Biochemist: The site on this target, a 2Fe-2S ferredoxin from Myxococcota, is crowded with carboxylates, with a few hydrophobic side chains and arginines among them. How does an antibody Fv bury such a surface and make up for the water it displaces?

Target: MPKVTYRGGPDQERTIEAESGVSLLEIAEHNDVKMGSACGGVCACSSCHCYVVEGEDSLDEASDAEEDRLDMAFEVRPNSRLGCQVKLGDEDLVVELSQESIEVWFNEHPEHRPKAG

Starting Fv: VH: DVQLQESGPSLVKPSQTLSLTCSVTGDSITLLYWSWIRKFPGNRLEYMGYVSLRGRIHYNPSLKSRISITRDTSKNQYYLDLNSVTTEDTATYYCANDDFDYWGQGTLVTVSA VL: DIVLTQSPATLSVTPGNSVSLSCRASQSNSGLAHWYQQKSHESPRLLIKATSTLSSGIPSRFSGSGSGTDFTLSINSVETEDFGMYFCQQRFNHLLTFGGGTKLEIK

Modelled complex:
Amino acid sequence: MPKVTYRGGPDQERTIEAESGVSLLEIAEHNDVKMGSACGGVCACSSCHCYVVEGEDSLDEASDAEEDRLDMAFEVRPNSRLGCQVKLGDEDLVVELSQESIEVWFNEHPEHRPKAG
Amino acid sequence: DVQLQESGPSLVKPSQTLSLTCSVTGDSITLLYWSWIRKFPGNRLEYMGYVSLRGRIHYNPSLKSRISITRDTSKNQYYLDLNSVTTEDTATYYCANDDFDYWGQGTLVTVSA
Amino acid sequence: DIVLTQSPATLSVTPGNSVSLSCRASQSNSGLAHWYQQKSHESPRLLIKATSTLSSGIPSRFSGSGSGTDFTLSINSVETEDFGMYFCQQRFNHLLTFGGGTKLEIK
Repeated sequence: MPKVTYRGGPDQERTIEAESGVSLLEIAEHNDVKMGSACGGVCACSSCHCYVVEGEDSLDEASDAEEDRLDMAFEVRPNSRLGCQVKLGDEDLVVELSQESIEVWFNEHPEHRPKAG
Repeated sequence: DVQLQESGPSLVKPSQTLSLTCSVTGDSITLLYWSWIRKFPGNRLEYMGYVSLRGRIHYNPSLKSRISITRDTSKNQYYLDLNSVTTEDTATYYCANDDFDYWGQGTLVTVSA
Repeated sequence: DIVLTQSPATLSVTPGNSVSLSCRASQSNSGLAHWYQQKSHESPRLLIKATSTLSSGIPSRFSGSGSGTDFTLSINSVETEDFGMYFCQQRFNHLLTFGGGTKLEIK
């Protein structure tokens, strides 16, 4: 089974084995990776914004809808994707969480917000 | 590193078109989003519009009937045209990247008869 | 549309004291607030991105917090180089909105 490595978040880097066809957001939610999802994964926001660092060539191109939502995101790069729209293919991925997505996750889970320091 | 520089006229007459150029060095304009912002007397900032990585254009709705943003990737430049200007368009005009950590130095444009 | 209201409009402070600057959005969204500083004769400078993340090269005396409609920029022990204008900013859909600004000046 292919693997997804999530990095750049507040937690230690995680590598998760998952089935092809499952979204990066779904994998993150089931495995305690802090990826924001303000719209619940229906491509109506940019809160699941992430960067595909390795394995991008195995992925489908972003749809017009995904690209429109990415245009609203903060710090967009050529490898930016929405985690709800990226389905794991047959190759391993390395994904970096955006600071935007991490902050949205804490807004959704304020009880988990770390103390200032 | 990335540098932005605005250029264009400092004085424009009412009813004319204000045309500005942003020249970018240190990175390709196709790698980031690029914006036009203006600062009015009294320190109010207004976003005018931006061009995305793939050339899609998004305008501030309040300006949509008068504004045009274009780019020339071979010159690594992007452009602002603001039609039918009035004295209320007097401002300092900035170009900046999408996340606003790189700004040009700004160019003051005065609209007067 | 989102309107960002910053308060106070002007804040006079003696260097060494701490201050908080407020930014309130007219409606709640999943958006984040970004903070900029602009000193006299300079272009704006990004201080805080995504509500609470310090931008590169910004002193640790600056911090940001908030969610929903209420966002705060805090400066612990203001230094003389901190005087100038401070703006908050949000993106809602494809519209970027700046607050009206707070002028931080010497008391």

Structural biologist: We can compare replacements, though every structure and binding effect here is computed rather than measured. Numbering is sequential along each chain. Residues marked VH or VL are the binder's, and unmarked ones are the target's. Each variant is made from the incumbent, the best design so far, and judged against it.

Biochemist: VL L32, in CDR-L1, rests against E100, E103 and V104. Is binding impaired by VL L32A?

Structural biologist: Yes, the prediction is weaker binding. Alanine still meets both glutamates but misses V104, so leucine's hydrophobic reach probably matters.

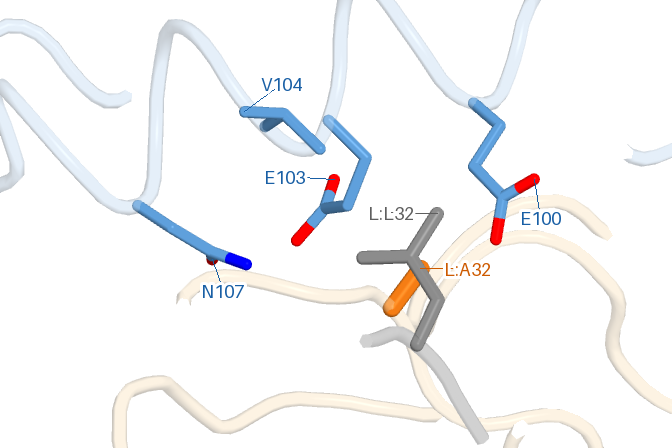
VL L32A near E100, E103, V104 and N107, with the old side chain gray, the new one orange and target residues blue. The close-ups each come from a single predicted structure, whose polar contacts are dashed; some don't hold up in repeat predictions, and the text doesn't count them.

Biochemist: VH S52, in CDR-H2, only grazes D71. Would you expect VH S52R to help engagement?

Structural biologist: No, it should hinder it. Arginine forms salt bridges with E67 and D71, but VH R56 loses E67 and VL R91 loses M72. The long side chain may disturb its neighbors.

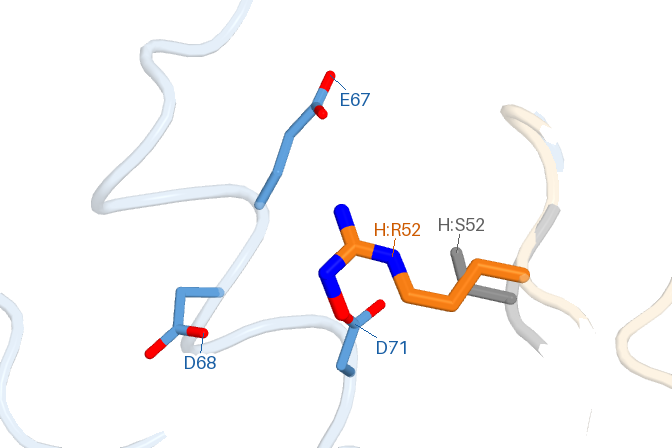
VH S52R beside E67, D68 and D71.

Biochemist: VH L32, in CDR-H1, brushes V76. Does VH L32I outperform the incumbent?

Structural biologist: No, predicted performance is on par. Isoleucine makes no lasting contact, and nearby hydrogen bonds rearrange, with VL R91 losing its bond to the M72 backbone. Leucine apparently offers little direct grip.

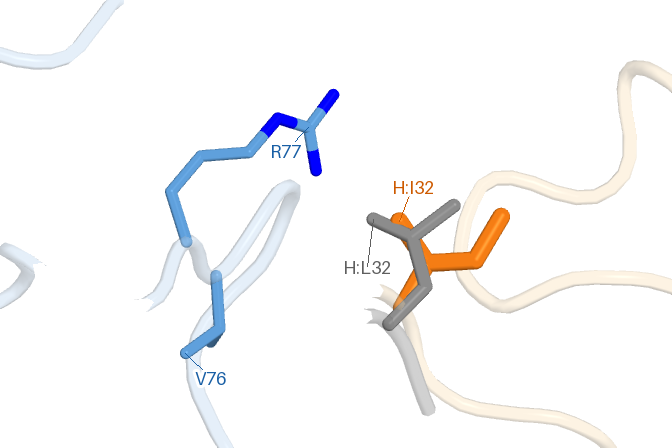
VH L32I near V76 and R77.

Biochemist: Back to VH S52 and its slight contact with D71. If we make VH S52H, do we lose affinity?

Structural biologist: Yes, predicted affinity falls. Histidine hydrogen-bonds to D71, yet VH R56 and VL R91 lose the same contacts as with arginine. That suggests there is little room here.

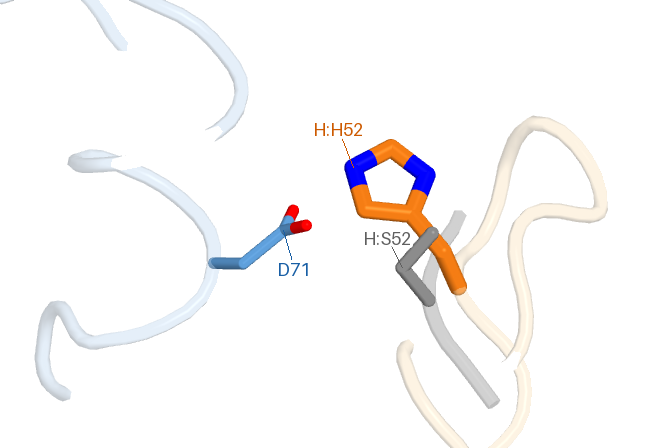
VH S52H beside D71.

Biochemist: VH R56, in CDR-H2, forms salt bridges with E67 and D71. Is binding impaired by VH R56I?

Structural biologist: No, it's predicted to be preserved, although isoleucine hardly reaches D71. Perhaps those bridges only just repay the cost of shedding water. We keep the arginine.

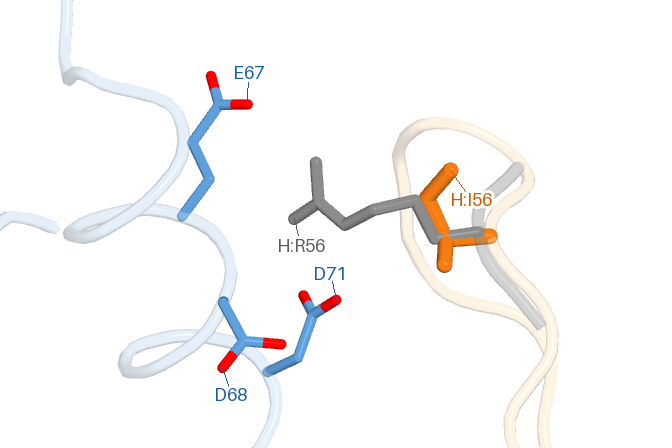
VH R56I near E67, D68 and D71.

Biochemist: VH H58 hydrogen-bonds to D71, while VL N93, in CDR-L3, skims R69 and M72. Would you expect VH H58Y+VL N93D to help?

Structural biologist: Yes, it should help, and this becomes the incumbent. Tyrosine retains the D71 hydrogen bond, aspartate forms a salt bridge with R69, and VH R54 gains one with D71. Pairing with a positive spot on this acidic surface is a plausible benefit, but neither replacement can be credited alone.

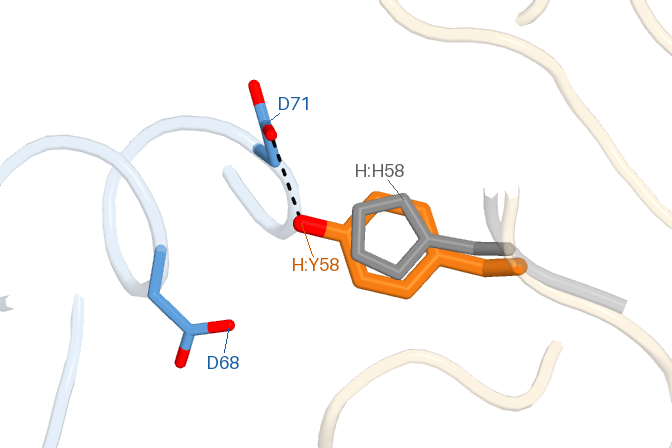
VH H58Y beside D68 and D71.

Biochemist: VL R91, in CDR-L3, lies against M72 and hydrogen-bonds to its backbone. Does VL R91Y outperform the incumbent?

Structural biologist: No, it underperforms in the model. The ring settles against A73 and F74 instead, which apparently cannot compensate for losing the M72 contacts and a positive charge.

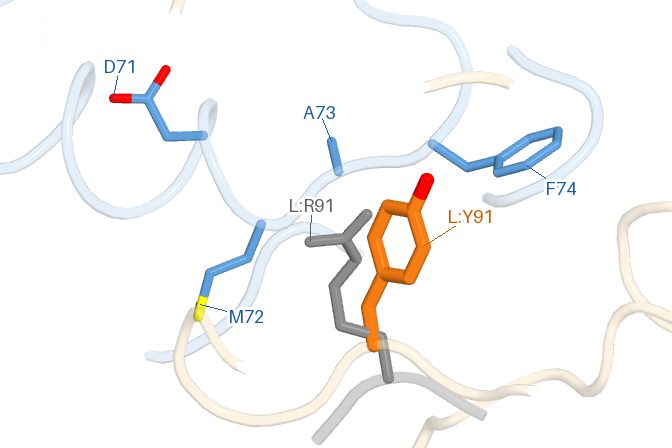
VL R91Y near D71, M72, A73 and F74.

Biochemist: If we exchange that same M72 partner through VL R91I, do we lose affinity?

Structural biologist: Yes, predicted affinity falls sharply. Isoleucine still touches M72 but cannot hydrogen-bond to it, and salt bridges from VH R54 to D71 and VH R56 to D64 disappear. Hydrophobic contact alone seems insufficient here.

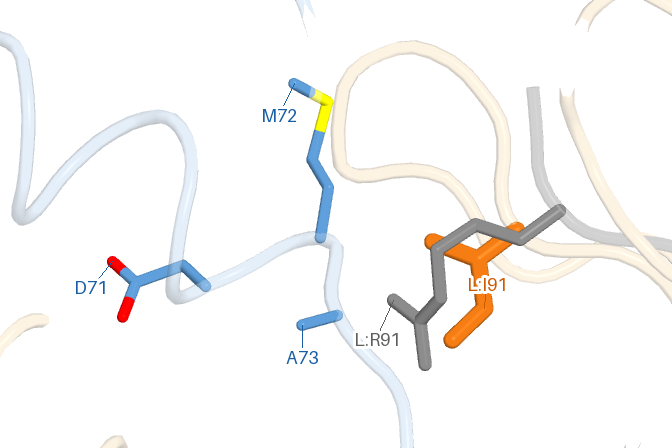
VL R91I near D71, M72 and A73.

Biochemist: VL S30, in CDR-L1, is only just within reach of A38 and V104. Is binding impaired by VL S30V?

Structural biologist: No, it should be preserved. Valine nestles against A38 while VH D99 loses contact with F74, so small gains and losses may cancel. Serine stays.

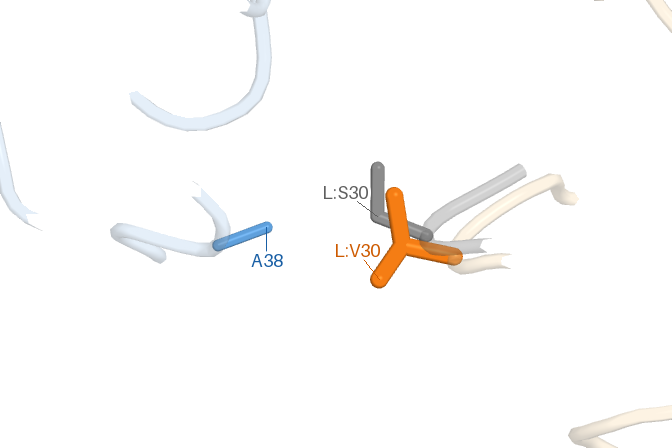
VL S30V beside A38.

Biochemist: VL S52, in CDR-L2, hydrogen-bonds to E103. Would you expect VL S52T to help?

Structural biologist: No, modelled engagement seems unaffected. Threonine keeps the hydrogen bond and adds contact with E103, but its methyl group apparently earns too little to be adopted.

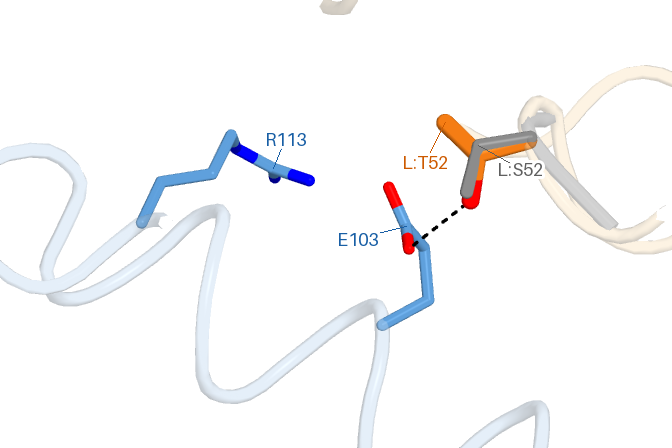
VL S52T near E103 and R113.

Biochemist: In the incumbent, VH S52 sits against D71, and VL L32 against E100, E103 and V104. Does VH S52G+VL L32R outperform it?

Structural biologist: No, it's predicted to underperform badly. Glycine nearly loses D71. Arginine bridges to E100 and bonds to the M72 backbone but abandons E103 and V104, while VL T51 and VL S52 also lose E103. That lost coverage may outweigh the new charge pair, though either replacement could be responsible.

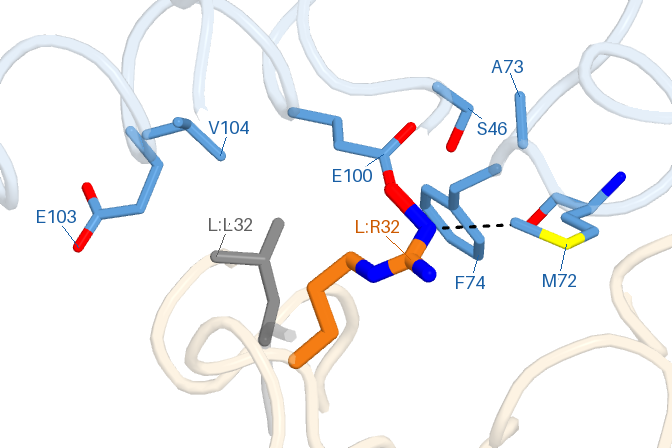
VL L32R among S46, M72, A73, F74, E100, E103 and V104.

Biochemist: VH L53, in CDR-H2, covers V76 and R77. VL H94, in CDR-L3, hydrogen-bonds to D68 and touches D71 and M72. If we make VH L53K+VL H94N, do we lose affinity?

Structural biologist: Yes, the predicted loss is large, and the binder has no reliable placement from which to read contacts. Lysine might be repelled by R77, or asparagine might fill histidine's place poorly, but both are conjectures.

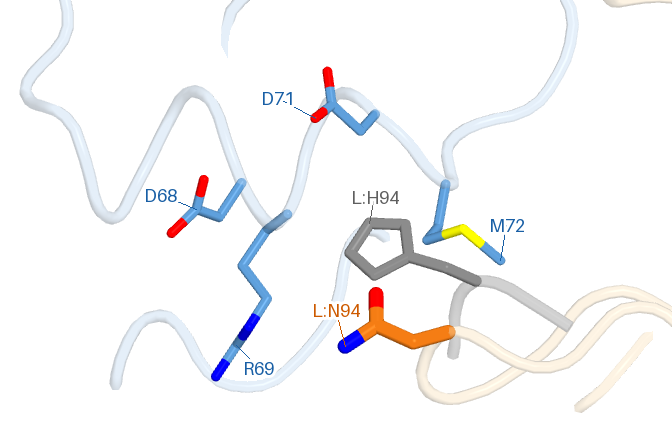
VL H94N with D68, R69, D71 and M72.

Biochemist: VH L31, in CDR-H1, grazes P78, and VL R91 holds M72. Is binding impaired by VH L31Y+VL R91Y?

Structural biologist: Yes, severely, according to the model. The tyrosines meet P78 and F74 respectively, and the M72 contacts vanish. VL R91Y alone costs less, so VH L31Y may add a penalty that the contacts don't explain.

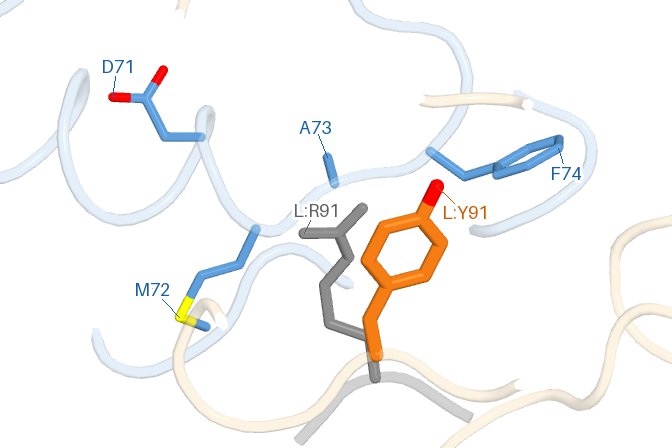
VL R91Y, from the paired variant, near D71, M72, A73 and F74.

Biochemist: VH L32 now has no persistent partner on the target. Would you expect VH L32Q to help?

Structural biologist: Yes, it should, giving a new incumbent. Glutamine only brushes R77, but VH D99 gains a salt bridge with R77 and VH L53 reaches P78, while some D71 contacts loosen. Since isoleucine brings no gain, a polar residue may suit this charged edge better, perhaps indirectly.

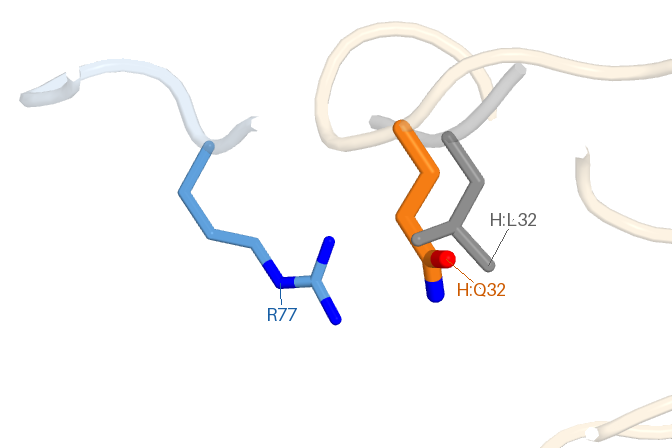
VH L32Q beside R77.

Biochemist: Next door, VH Y33 hydrogen-bonds to D71 and leans on both D71 and V76. Does VH Y33N outperform the incumbent?

Structural biologist: Yes, it's predicted to, and we carry it forward. Asparagine bonds to the D71 backbone, as VH Y50 now does again, and VH S52 gains a hydrogen bond to D71, although VH R56 loses its bridge there. Removing the ring may let these polar groups fit more closely.

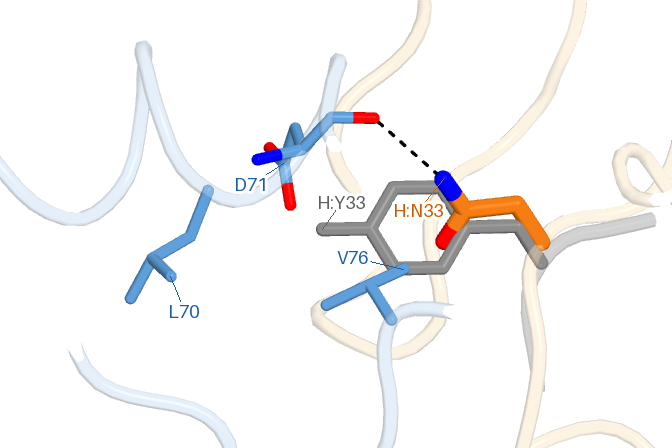
VH Y33N near L70, D71 and V76.

Biochemist: VL S52 still hydrogen-bonds to E103. If we make VL S52M, do we lose affinity?

Structural biologist: No, predicted affinity is kept. Methionine lies along E103 without the hydrogen bond, and VL T51 loses its contact there. Together with threonine, this suggests a tolerant position. Serine remains.

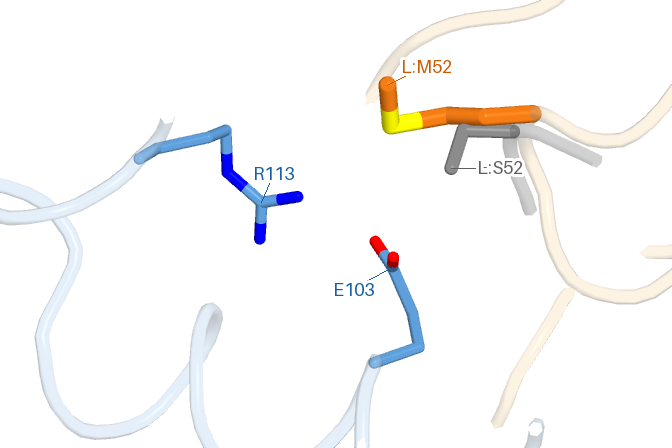
VL S52M near E103 and R113.

Biochemist: VH L31 skims V76, R77 and P78. VH D99, in CDR-H3, sits near the like charge of E75, but bonds to its backbone and bridges to R77. Is binding impaired by VH L31N+VH D99F?

Structural biologist: Yes, it's predicted to be impaired. Asparagine meets P78 and phenylalanine meets F74, but the E75 hydrogen bond and R77 bridge are gone. Their loss could be the cause, though this pair alone can't establish that.

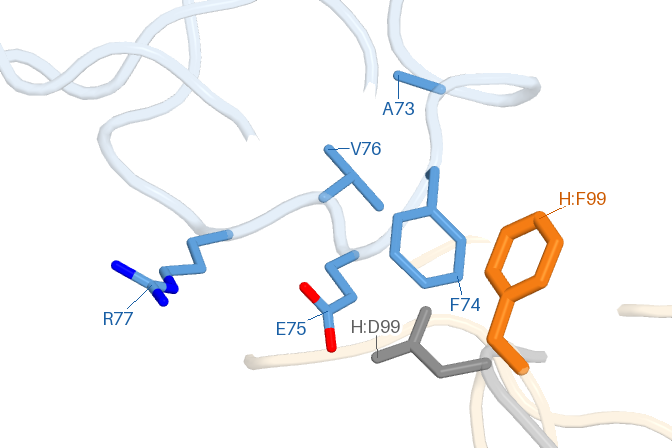
VH D99F near A73, F74, E75, V76 and R77.

Biochemist: Would you expect VH L31N by itself to help, given leucine's faint contacts with V76 through P78?

Structural biologist: No, predicted engagement seems unaffected, so leucine stays. Asparagine again rests on P78. That points to VH D99F as the preceding liability, and suggests that aspartate's polar contacts outweigh its repulsion from E75.

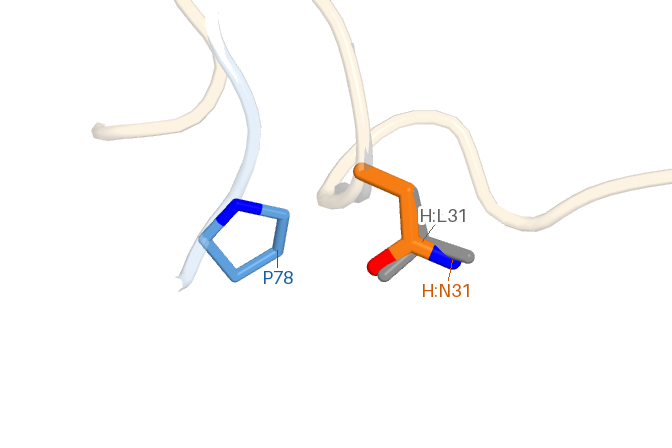
VH L31N beside P78.

Biochemist: Which design comes out best overall?

Structural biologist: The one carrying VH L32Q+VH Y33N+VH H58Y+VL N93D. It is predicted to bind far better than the starting Fv, with a confidently modelled interface.

Final Fv: VH: DVQLQESGPSLVKPSQTLSLTCSVTGDSITLQNWSWIRKFPGNRLEYMGYVSLRGRIYYNPSLKSRISITRDTSKNQYYLDLNSVTTEDTATYYCANDDFDYWGQGTLVTVSA VL: DIVLTQSPATLSVTPGNSVSLSCRASQSNSGLAHWYQQKSHESPRLLIKATSTLSSGIPSRFSGSGSGTDFTLSINSVETEDFGMYFCQQRFDHLLTFGGGTKLEIK

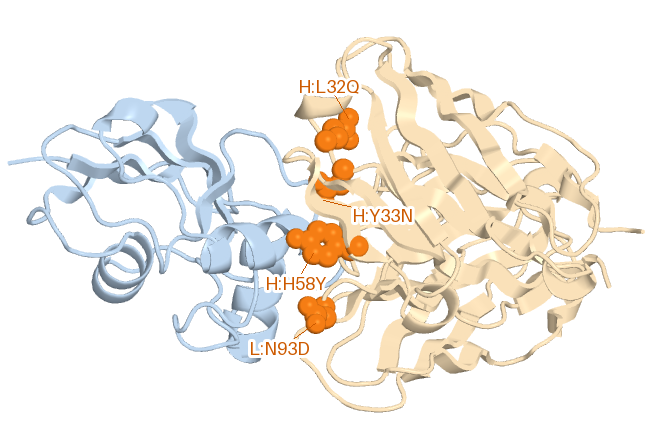
The final complex, with the target pale blue, the binder pale orange and side chains that differ from the start as orange spheres.

Biochemist: So what does this target want from a binder?

Structural biologist: The predictions favor a close-fitting polar network around D71: asparagine at VH 33, a small serine at VH 52, and tyrosines at VH 50 and VH 58. They favor arginine at VL 91 against M72, and leucine at VL 32 beside E100 and E103. The target's own arginines are met by aspartates, VH D99 at R77 and VL D93 at R69, with glutamine at VH 32 near R77. The support for VH Y58 and VL D93 is joint, as is the case for retaining VH L53 over V76 and VL H94 at D68.

VH 56, VL 30 and VL 52 tolerate the replacements tried. The predictions discourage bulk at VH 52, shrinking VL 32 to alanine, and trading VL R91 or VH D99 for hydrophobic side chains. Even on this acidic surface, an added arginine can form salt bridges and still lower predicted affinity, so watch what happens to its neighbors.